Student: A phenylalanine stands out on one of the helices at this site. The target is a four helix bundle protein from Prevotellaceae, possibly just one domain of it, and the starting design is a 63-residue minibinder.

Target: MNDFYYKKLDAYKIAKEFTIYVYSLIRKFPPFEQYALCDQLRRATVSVPSNIAEGMGRMAIKERVHFLEISYASMTEALCQLDISESLGYITLEELQNAEEISDRLGRVMSGLRKSLNDKLNINQG

Starting design: MSETKKELLALYQQLNARVQASDDPEDIEEVYAFMRLALSGLMSSNRARRERIIERIKRFLAR

Predicted starting complex, target first:
């Protein structure tokens, strides 16, 4: 059932919001970045919702936690690349701050989900 | 921002200029490889790694 309903998770909804926003920024990057910064940023960004969904497809709670942590790391990587993008003048400081605000909401929700899953591990073992 | 990260940004912009000016497909491919290397340095917290990357890019650009 949970595998089937990952779309209803707040973490997934916010991760999708983050992905859509970052893609809207990438559309404005110079064409020569297609094989450099754009390629890297797209991969990191898509990994955020993808790993949330992957984790929710796992039966073992430890595996679900693991993929959530990968998603968090991908979000951090994307933010680093957006910071570089602002330094290069491809996005404004305001656009960077908007992405950071979405990621703050996502990080809080992912941390709460991670704690909830870890609590289930303690109950199931005890 | 650290001095090595500022230097990497400046080198990244020089690589951008070179890829836009080049009409040699082999040079363009090599420039993209160095652009990706520069990005990895910019994302790294390791100063020694950034310094090695800077030196490699400078050697390439001098050719």
């Amino acid at each position: 059932m949970n595998d089937f309903y990952y779309k209803k998770l707040d973490a997934y909804k916010i991760a999708k919001e983050f992905t859509i926003y970052v893609y809207s920024l990438i559309r404005k990057f110079p064409p020569f970045e297609q094989y450099a910064l754009c390629d890297q940023l797209r991969r990191a960004t898509v990994s955020v919702p993808s790993n949330i969904a992957e984790g929710m497809g796992r039966m073992a709670i430890k595996e679900r936690v693991h993929f959530l942590e990968i998603s968090y790391a991908s979000m951090t990587e994307a933010l680093c690349q957006l910071d570089i993008s602002e330094s290069l003048g491809y996005i404004t400081l305001e656009e960077l701050q908007n992405a950071e605000e979405i990621s703050d909401r996502l990080g809080r929700v992912m941390s709460g989900l991670r704690k909830s899953l870890n609590d289930k591990l303690n109950i199931n073992q005890g | 921002m650290s001095e090595t990260k500022k230097e990497l940004l400046a080198l990244y912009q020089q690589l951008n200029a070179r890829v836009q000016a080049s009409d040699d497909p082999e040079d363009i491919e090599e420039v993209y490889a160095f652009m990706r290397l520069a990005l990895s340095g910019l994302m790294s917290s390791n100063r020694a790694r950034r310094e090695r990357i800077i030196e490699r890019i400078k050697r390439f650009l001098a050719r």

Tutor: That is the target's F32, and the binder approaches the site with its first two helices. All structures and outcomes here are computed, not measured, with each verdict on binding drawn from a predicted interface. Each trial is compared with the incumbent, the best design so far.

Student: What does Y to P at binder position 32 do?

Tutor: It scores far below the incumbent. The binder's Y32, on helix 2, hydrogen bonds to the backbone of target F32 and rests against target Y35 and A36. With proline, no reliable bound arrangement emerges. Losing the ring and hydroxyl probably hurts, and proline may also distort the helix.

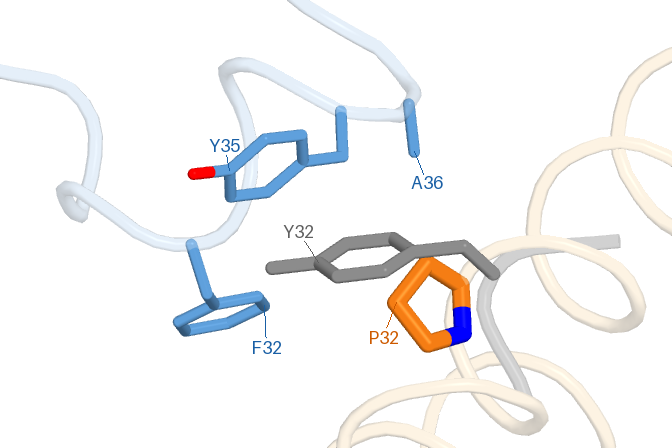
Y to P at binder position 32 near target F32, Y35 and A36, with the old side chain gray, the new one orange and target residues blue. These views use one predicted model apiece and draw its polar contacts as dashes; some don't hold up in repeat predictions, and the text doesn't count them.

Student: And K to Q at position 6?

Tutor: That is predicted to be harmless, though no gain, so the incumbent stays. Neither side chain at this helix 1 position keeps a steady contact with the target, which likely explains the indifference.

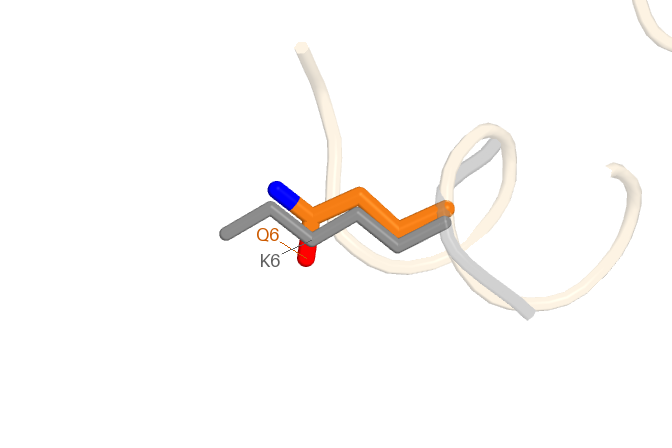
K to Q at binder position 6, with no target residue near enough to draw.

Student: How about L to V at position 9 with Y to N at position 32?

Tutor: The calculation strongly disfavors the pair. The binder's L9, on helix 1, lies against target S87 and L88, while its Y32 reaches F32, Y35 and A36. Both replacements are shorter, and the model cannot place the binder with confidence. Either substitution, or both, could be responsible.

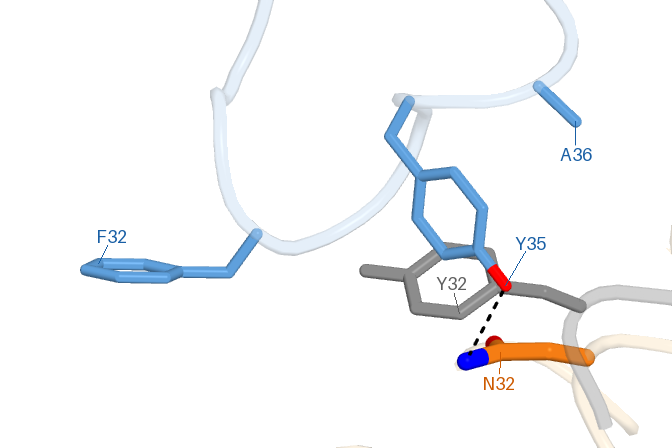
Y to N at binder position 32, with target F32, Y35 and A36.

Student: What about V to L at position 19?

Tutor: This variant underperforms in silico. Valine, on helix 1, only grazes target F32, whereas leucine settles against it. More nonpolar contact with a ring would ordinarily seem welcome, so the contacts don't explain the loss.

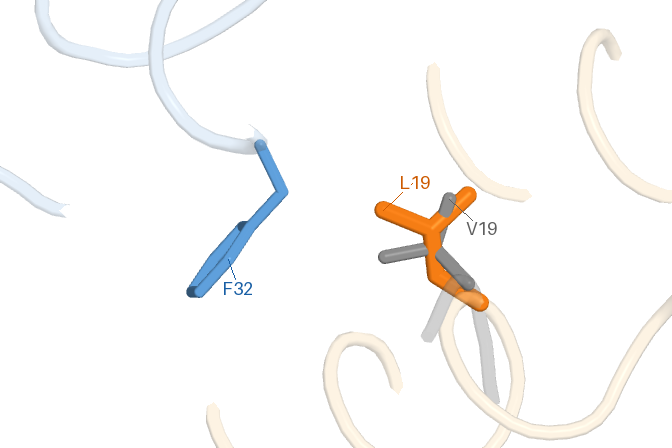
V to L at binder position 19, beside target F32.

Student: Suppose we combine Y to F at position 12 and L to I at position 39.

Tutor: The result is a far poorer predicted binder. Its Y12, on helix 1, originally hydrogen bonds to target E33 and touches E33 and L88; its L39, on helix 2, nestles against A36, L37 and Q40. The variant has no dependable placement. Phenylalanine lacks the hydroxyl and isoleucine branches closer to the backbone, but their effects can't be separated here.

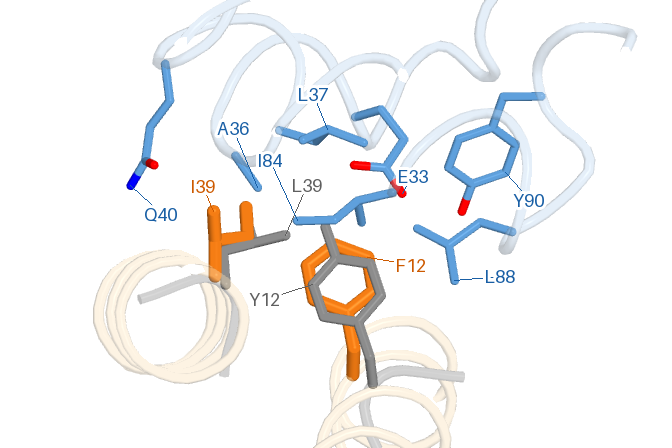
Y to F at binder position 12 and L to I at position 39, among target E33, A36, L37, Q40, I84, L88 and Y90.

Student: And Q to M at position 20, together with R to Y at position 36?

Tutor: Together they score below the incumbent. On helix 1, methionine leans on target F32 as glutamine does. On helix 2, tyrosine keeps arginine's hydrogen bond to the backbone of target Y35, adds one to D39, and touches Y35, A36 and Q40. These extra contacts don't account for the decline, and neither substitution can be singled out.

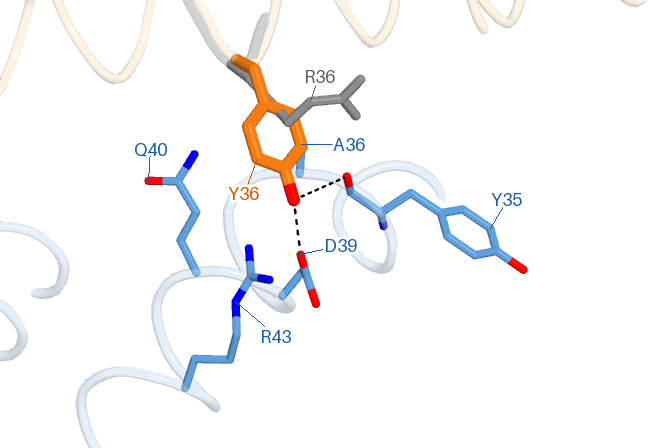
R to Y at binder position 36, with target Y35, A36, D39, Q40 and R43.

Student: What happens with N to I at position 16?

Tutor: The calculation favors it, and it becomes the incumbent. Asparagine, on helix 1, touches target F32 and hydrogen bonds to Y90, in a target loop. Isoleucine gives up that bond but stays against F32. Presumably a compact nonpolar side chain suits the ring well enough to outweigh the lost bond.

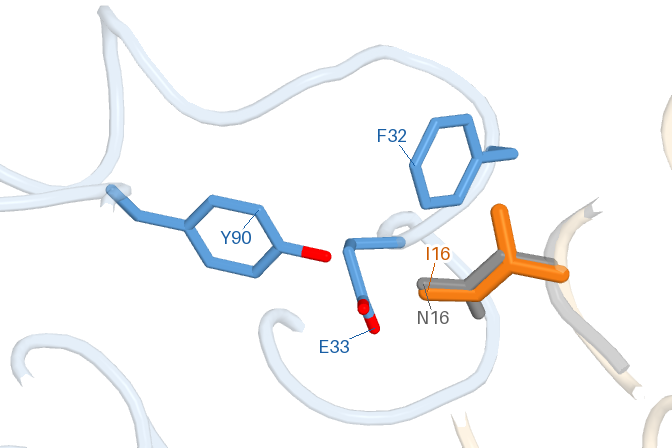
N to I at binder position 16, near target F32, E33 and Y90.

Student: How does R to E at position 36 fare?

Tutor: It is predicted to be harmful. The hydrogen bond from the binder's R36 to the backbone of target Y35 disappears, and glutamate merely brushes target Q40. Glutamate cannot donate that bond, and its negative charge may be unwelcome near target D39.

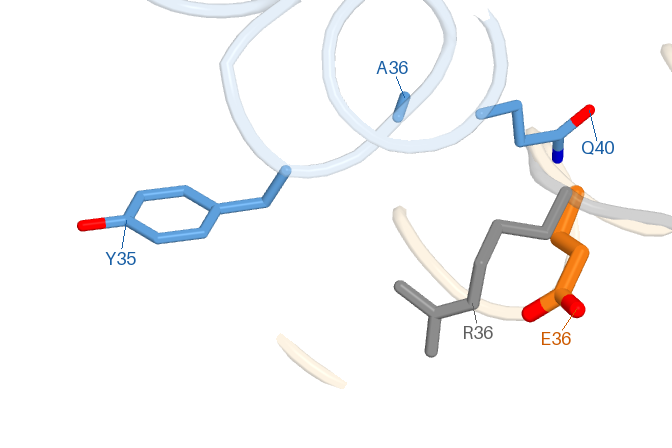
R to E at binder position 36, with target Y35, A36 and Q40.

Student: And L to M at position 39?

Tutor: That gives a poorer predicted binder. Methionine keeps target L37 and reaches I84, but lets go of A36 and Q40. The binder's Y32 also stops packing against target F32. Leucine's particular shape seems to fit here better than a longer, flexible chain.

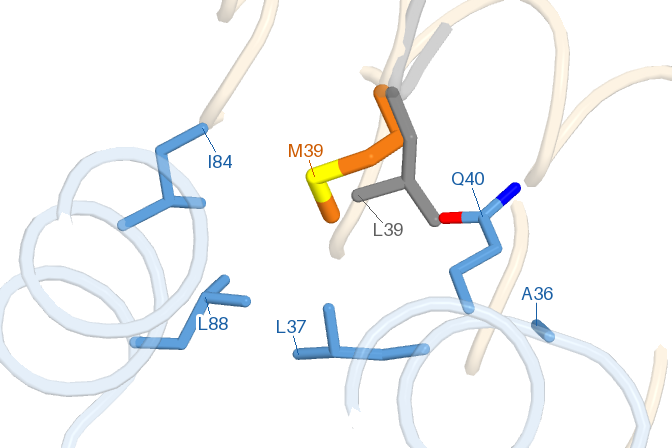
L to M at binder position 39, among target A36, L37, Q40, I84 and L88.

Student: What about Y to M at position 12?

Tutor: It scores far below the incumbent, and no trustworthy complex is predicted. Methionine offers neither the ring that lies against target E33 and L88 nor the hydroxyl that bonds to E33. This substitution comes alone, so it points to the tyrosine itself. The earlier phenylalanine variant hints that the hydroxyl matters, though it carries another change.

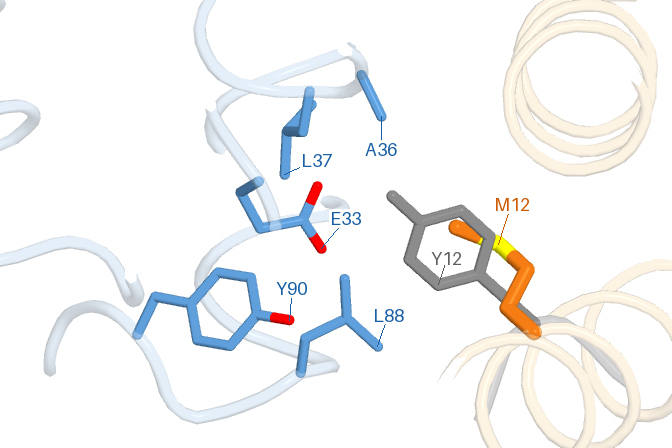
Y to M at binder position 12, laid onto the earlier design's pose, with target E33, A36, L37, L88 and Y90.

Student: What of Q to R at position 13 with V to L at position 19?

Tutor: The pair outperforms the incumbent in silico, and both are carried forward. On helix 1, glutamine hardly reaches target L88, while the longer arginine hydrogen bonds to the backbone of S87. Leucine again meets target F32, as the binder's Q20 and Y32 lose their packing against it. It is tempting to credit arginine, since leucine alone scores lower, but that trial precedes the binder's I16, so the credit stays with the pair.

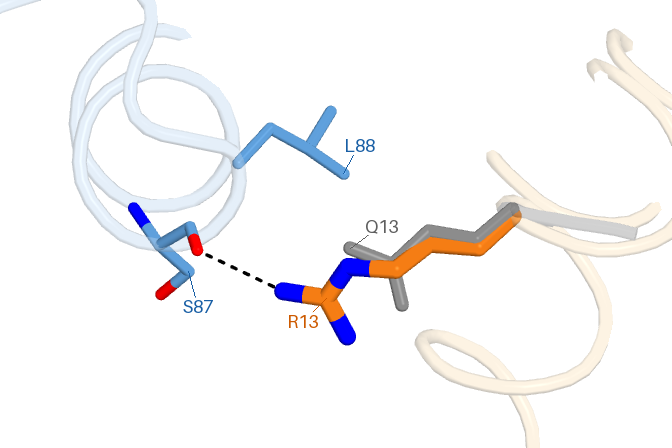
Q to R at binder position 13, beside target S87 and L88.

Student: And L to W at position 9?

Tutor: It is predicted to be very harmful. Tryptophan retains target S87 and L88 and adds I84, and the binder's Y32 regains its packing on target F32. The added contacts don't explain the drop; perhaps the bulky ring fits poorly where leucine sits comfortably.

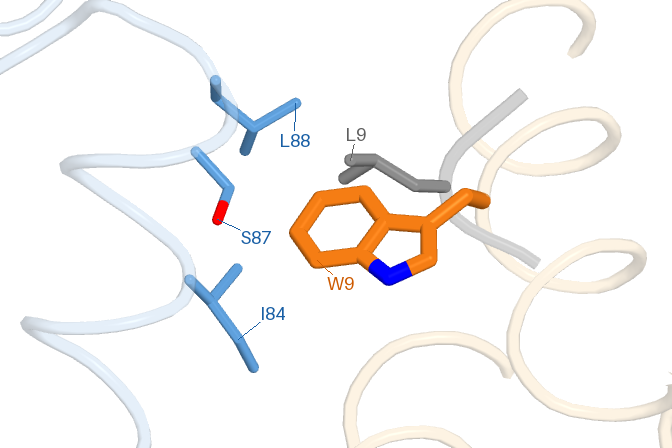
L to W at binder position 9, with target I84, S87 and L88.

Student: How about I to F at position 16?

Tutor: This variant underperforms by a wide margin in silico. Phenylalanine touches target P30 as well as F32. The binder's Q20 and Y32 return to that target ring, and its R13 meets target L88. Again the contacts give no clear reason. With isoleucine ahead of both asparagine and phenylalanine, I infer that the spot prefers a nonpolar side chain of moderate size.

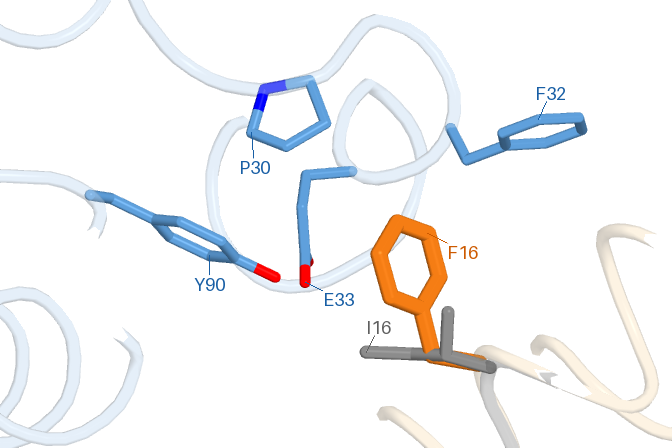
I to F at binder position 16, near target P30, F32, E33 and Y90.

Student: What do L to M at position 42 and E to A at position 55 do together?

Tutor: They score about level with the incumbent, and neither is kept. On helix 2, methionine rests on target I84 just as leucine does, and the binder's Y32 and M35 pick up packing against target F32. Position 55, on helix 3, has no lasting target contact either way. Both changes appear tolerated, at least together.

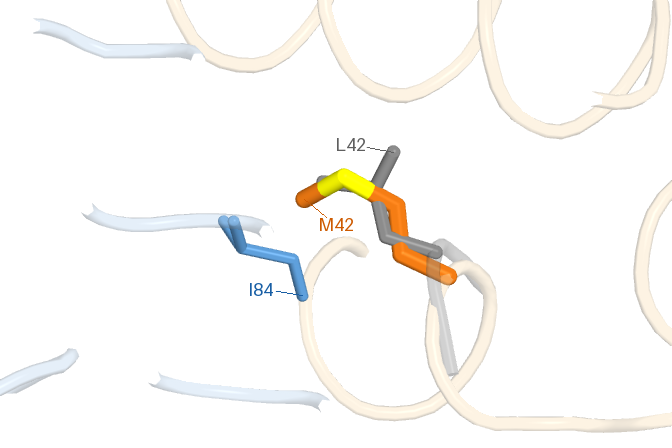
L to M at binder position 42, against target I84.

Student: And L to R at position 42?

Tutor: The calculation disfavors it. Arginine stays on target I84 and forms a salt bridge with D83, while the binder's M35 gains contact with target F32. However, binder L9 loses target S87, and binder M43 loses target Q81. The salt bridge may come at the cost of fit elsewhere, and I84 seems better served by leucine or methionine.

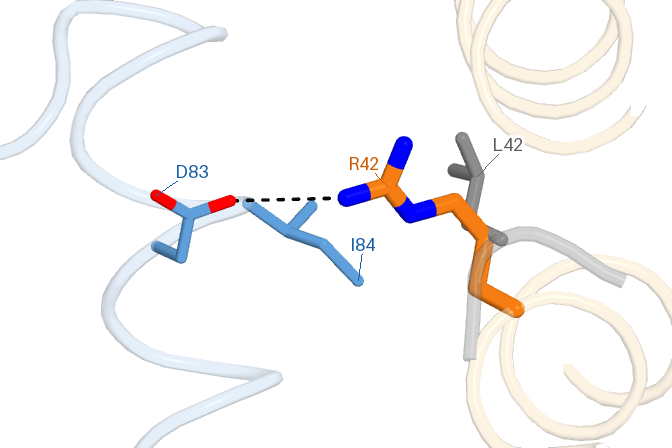
L to R at binder position 42, with target D83 and I84.

Student: What happens with Y to V at position 32?

Tutor: Valine makes a poorer predicted binder. It still touches target Y35, but loses A36 and the hydrogen bond to the backbone of F32. Elsewhere, binder Q20 regains target F32, and binder R36 forms a salt bridge with target D39 while nearing the like-charged R43. Every replacement tried for this tyrosine lacks its reach and hydroxyl, which suggests those features matter.

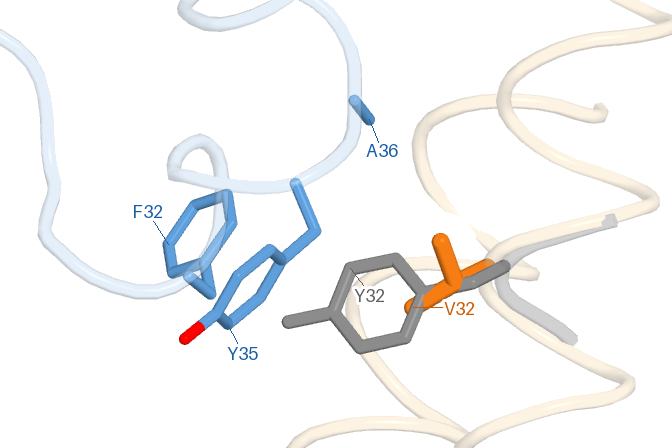
Y to V at binder position 32, with target F32, Y35 and A36.

Student: And M to Q at position 43?

Tutor: It is predicted to be helpful, and becomes the incumbent. Methionine, on helix 2, lies against target E77, C80 and Q81. Glutamine leaves E77, keeps C80 and Q81, adds I84, and hydrogen bonds to Q40 and Q81. An amide can both donate and accept hydrogen bonds, so it probably suits these target glutamines better.

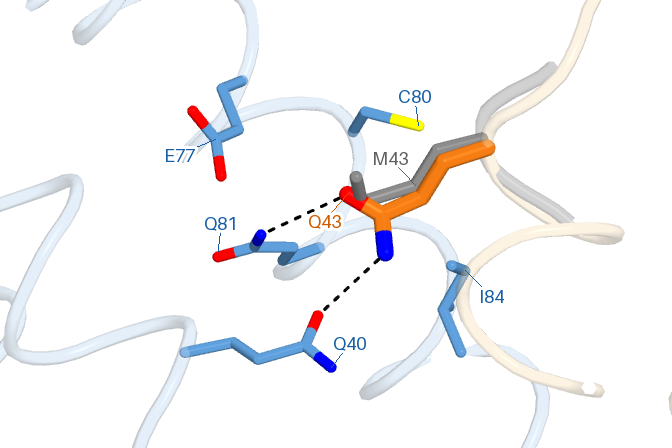
M to Q at binder position 43, among target Q40, E77, C80, Q81 and I84.

Student: Which design comes out best overall?

Tutor: That one, carrying Q to R at position 13, N to I at position 16, V to L at position 19 and M to Q at position 43. It scores far above the start, with a confidently predicted interface.

Final design: MSETKKELLALYRQLIARLQASDDPEDIEEVYAFMRLALSGLQSSNRARRERIIERIKRFLAR

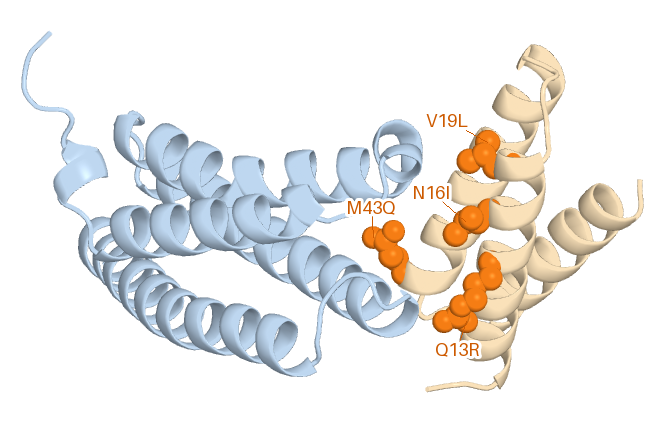
The final complex, with the target pale blue, the binder pale orange and side chains that differ from the start as orange spheres.

Student: So what does this target want from a binder?

Tutor: The predictions favor tyrosines at binder positions 12 and 32, hydrogen bonded to target E33 and the backbone of F32, respectively. They favor moderately sized nonpolar side chains: binder L9 on target S87 and L88, binder I16 on target F32, binder L39 on target A36, L37 and Q40, and leucine or methionine at binder position 42 on target I84. The binder's M35 also covers target F32 and A36, but is never varied.

Among polar contacts, they favor the binder's Q43 bonding to target Q40 and Q81, and its R36 to the backbone of target Y35. Binder R13, reaching the backbone of target S87, and L19, on target F32, are supported only as a pair.

On the binder, the predictions argue against replacing either interface tyrosine, and against tryptophan at position 9, phenylalanine at 16, glutamate at 36, methionine at 39 and arginine at 42. Extra contacts alone do not make a better predicted binder here; size and chemistry appear to count for more.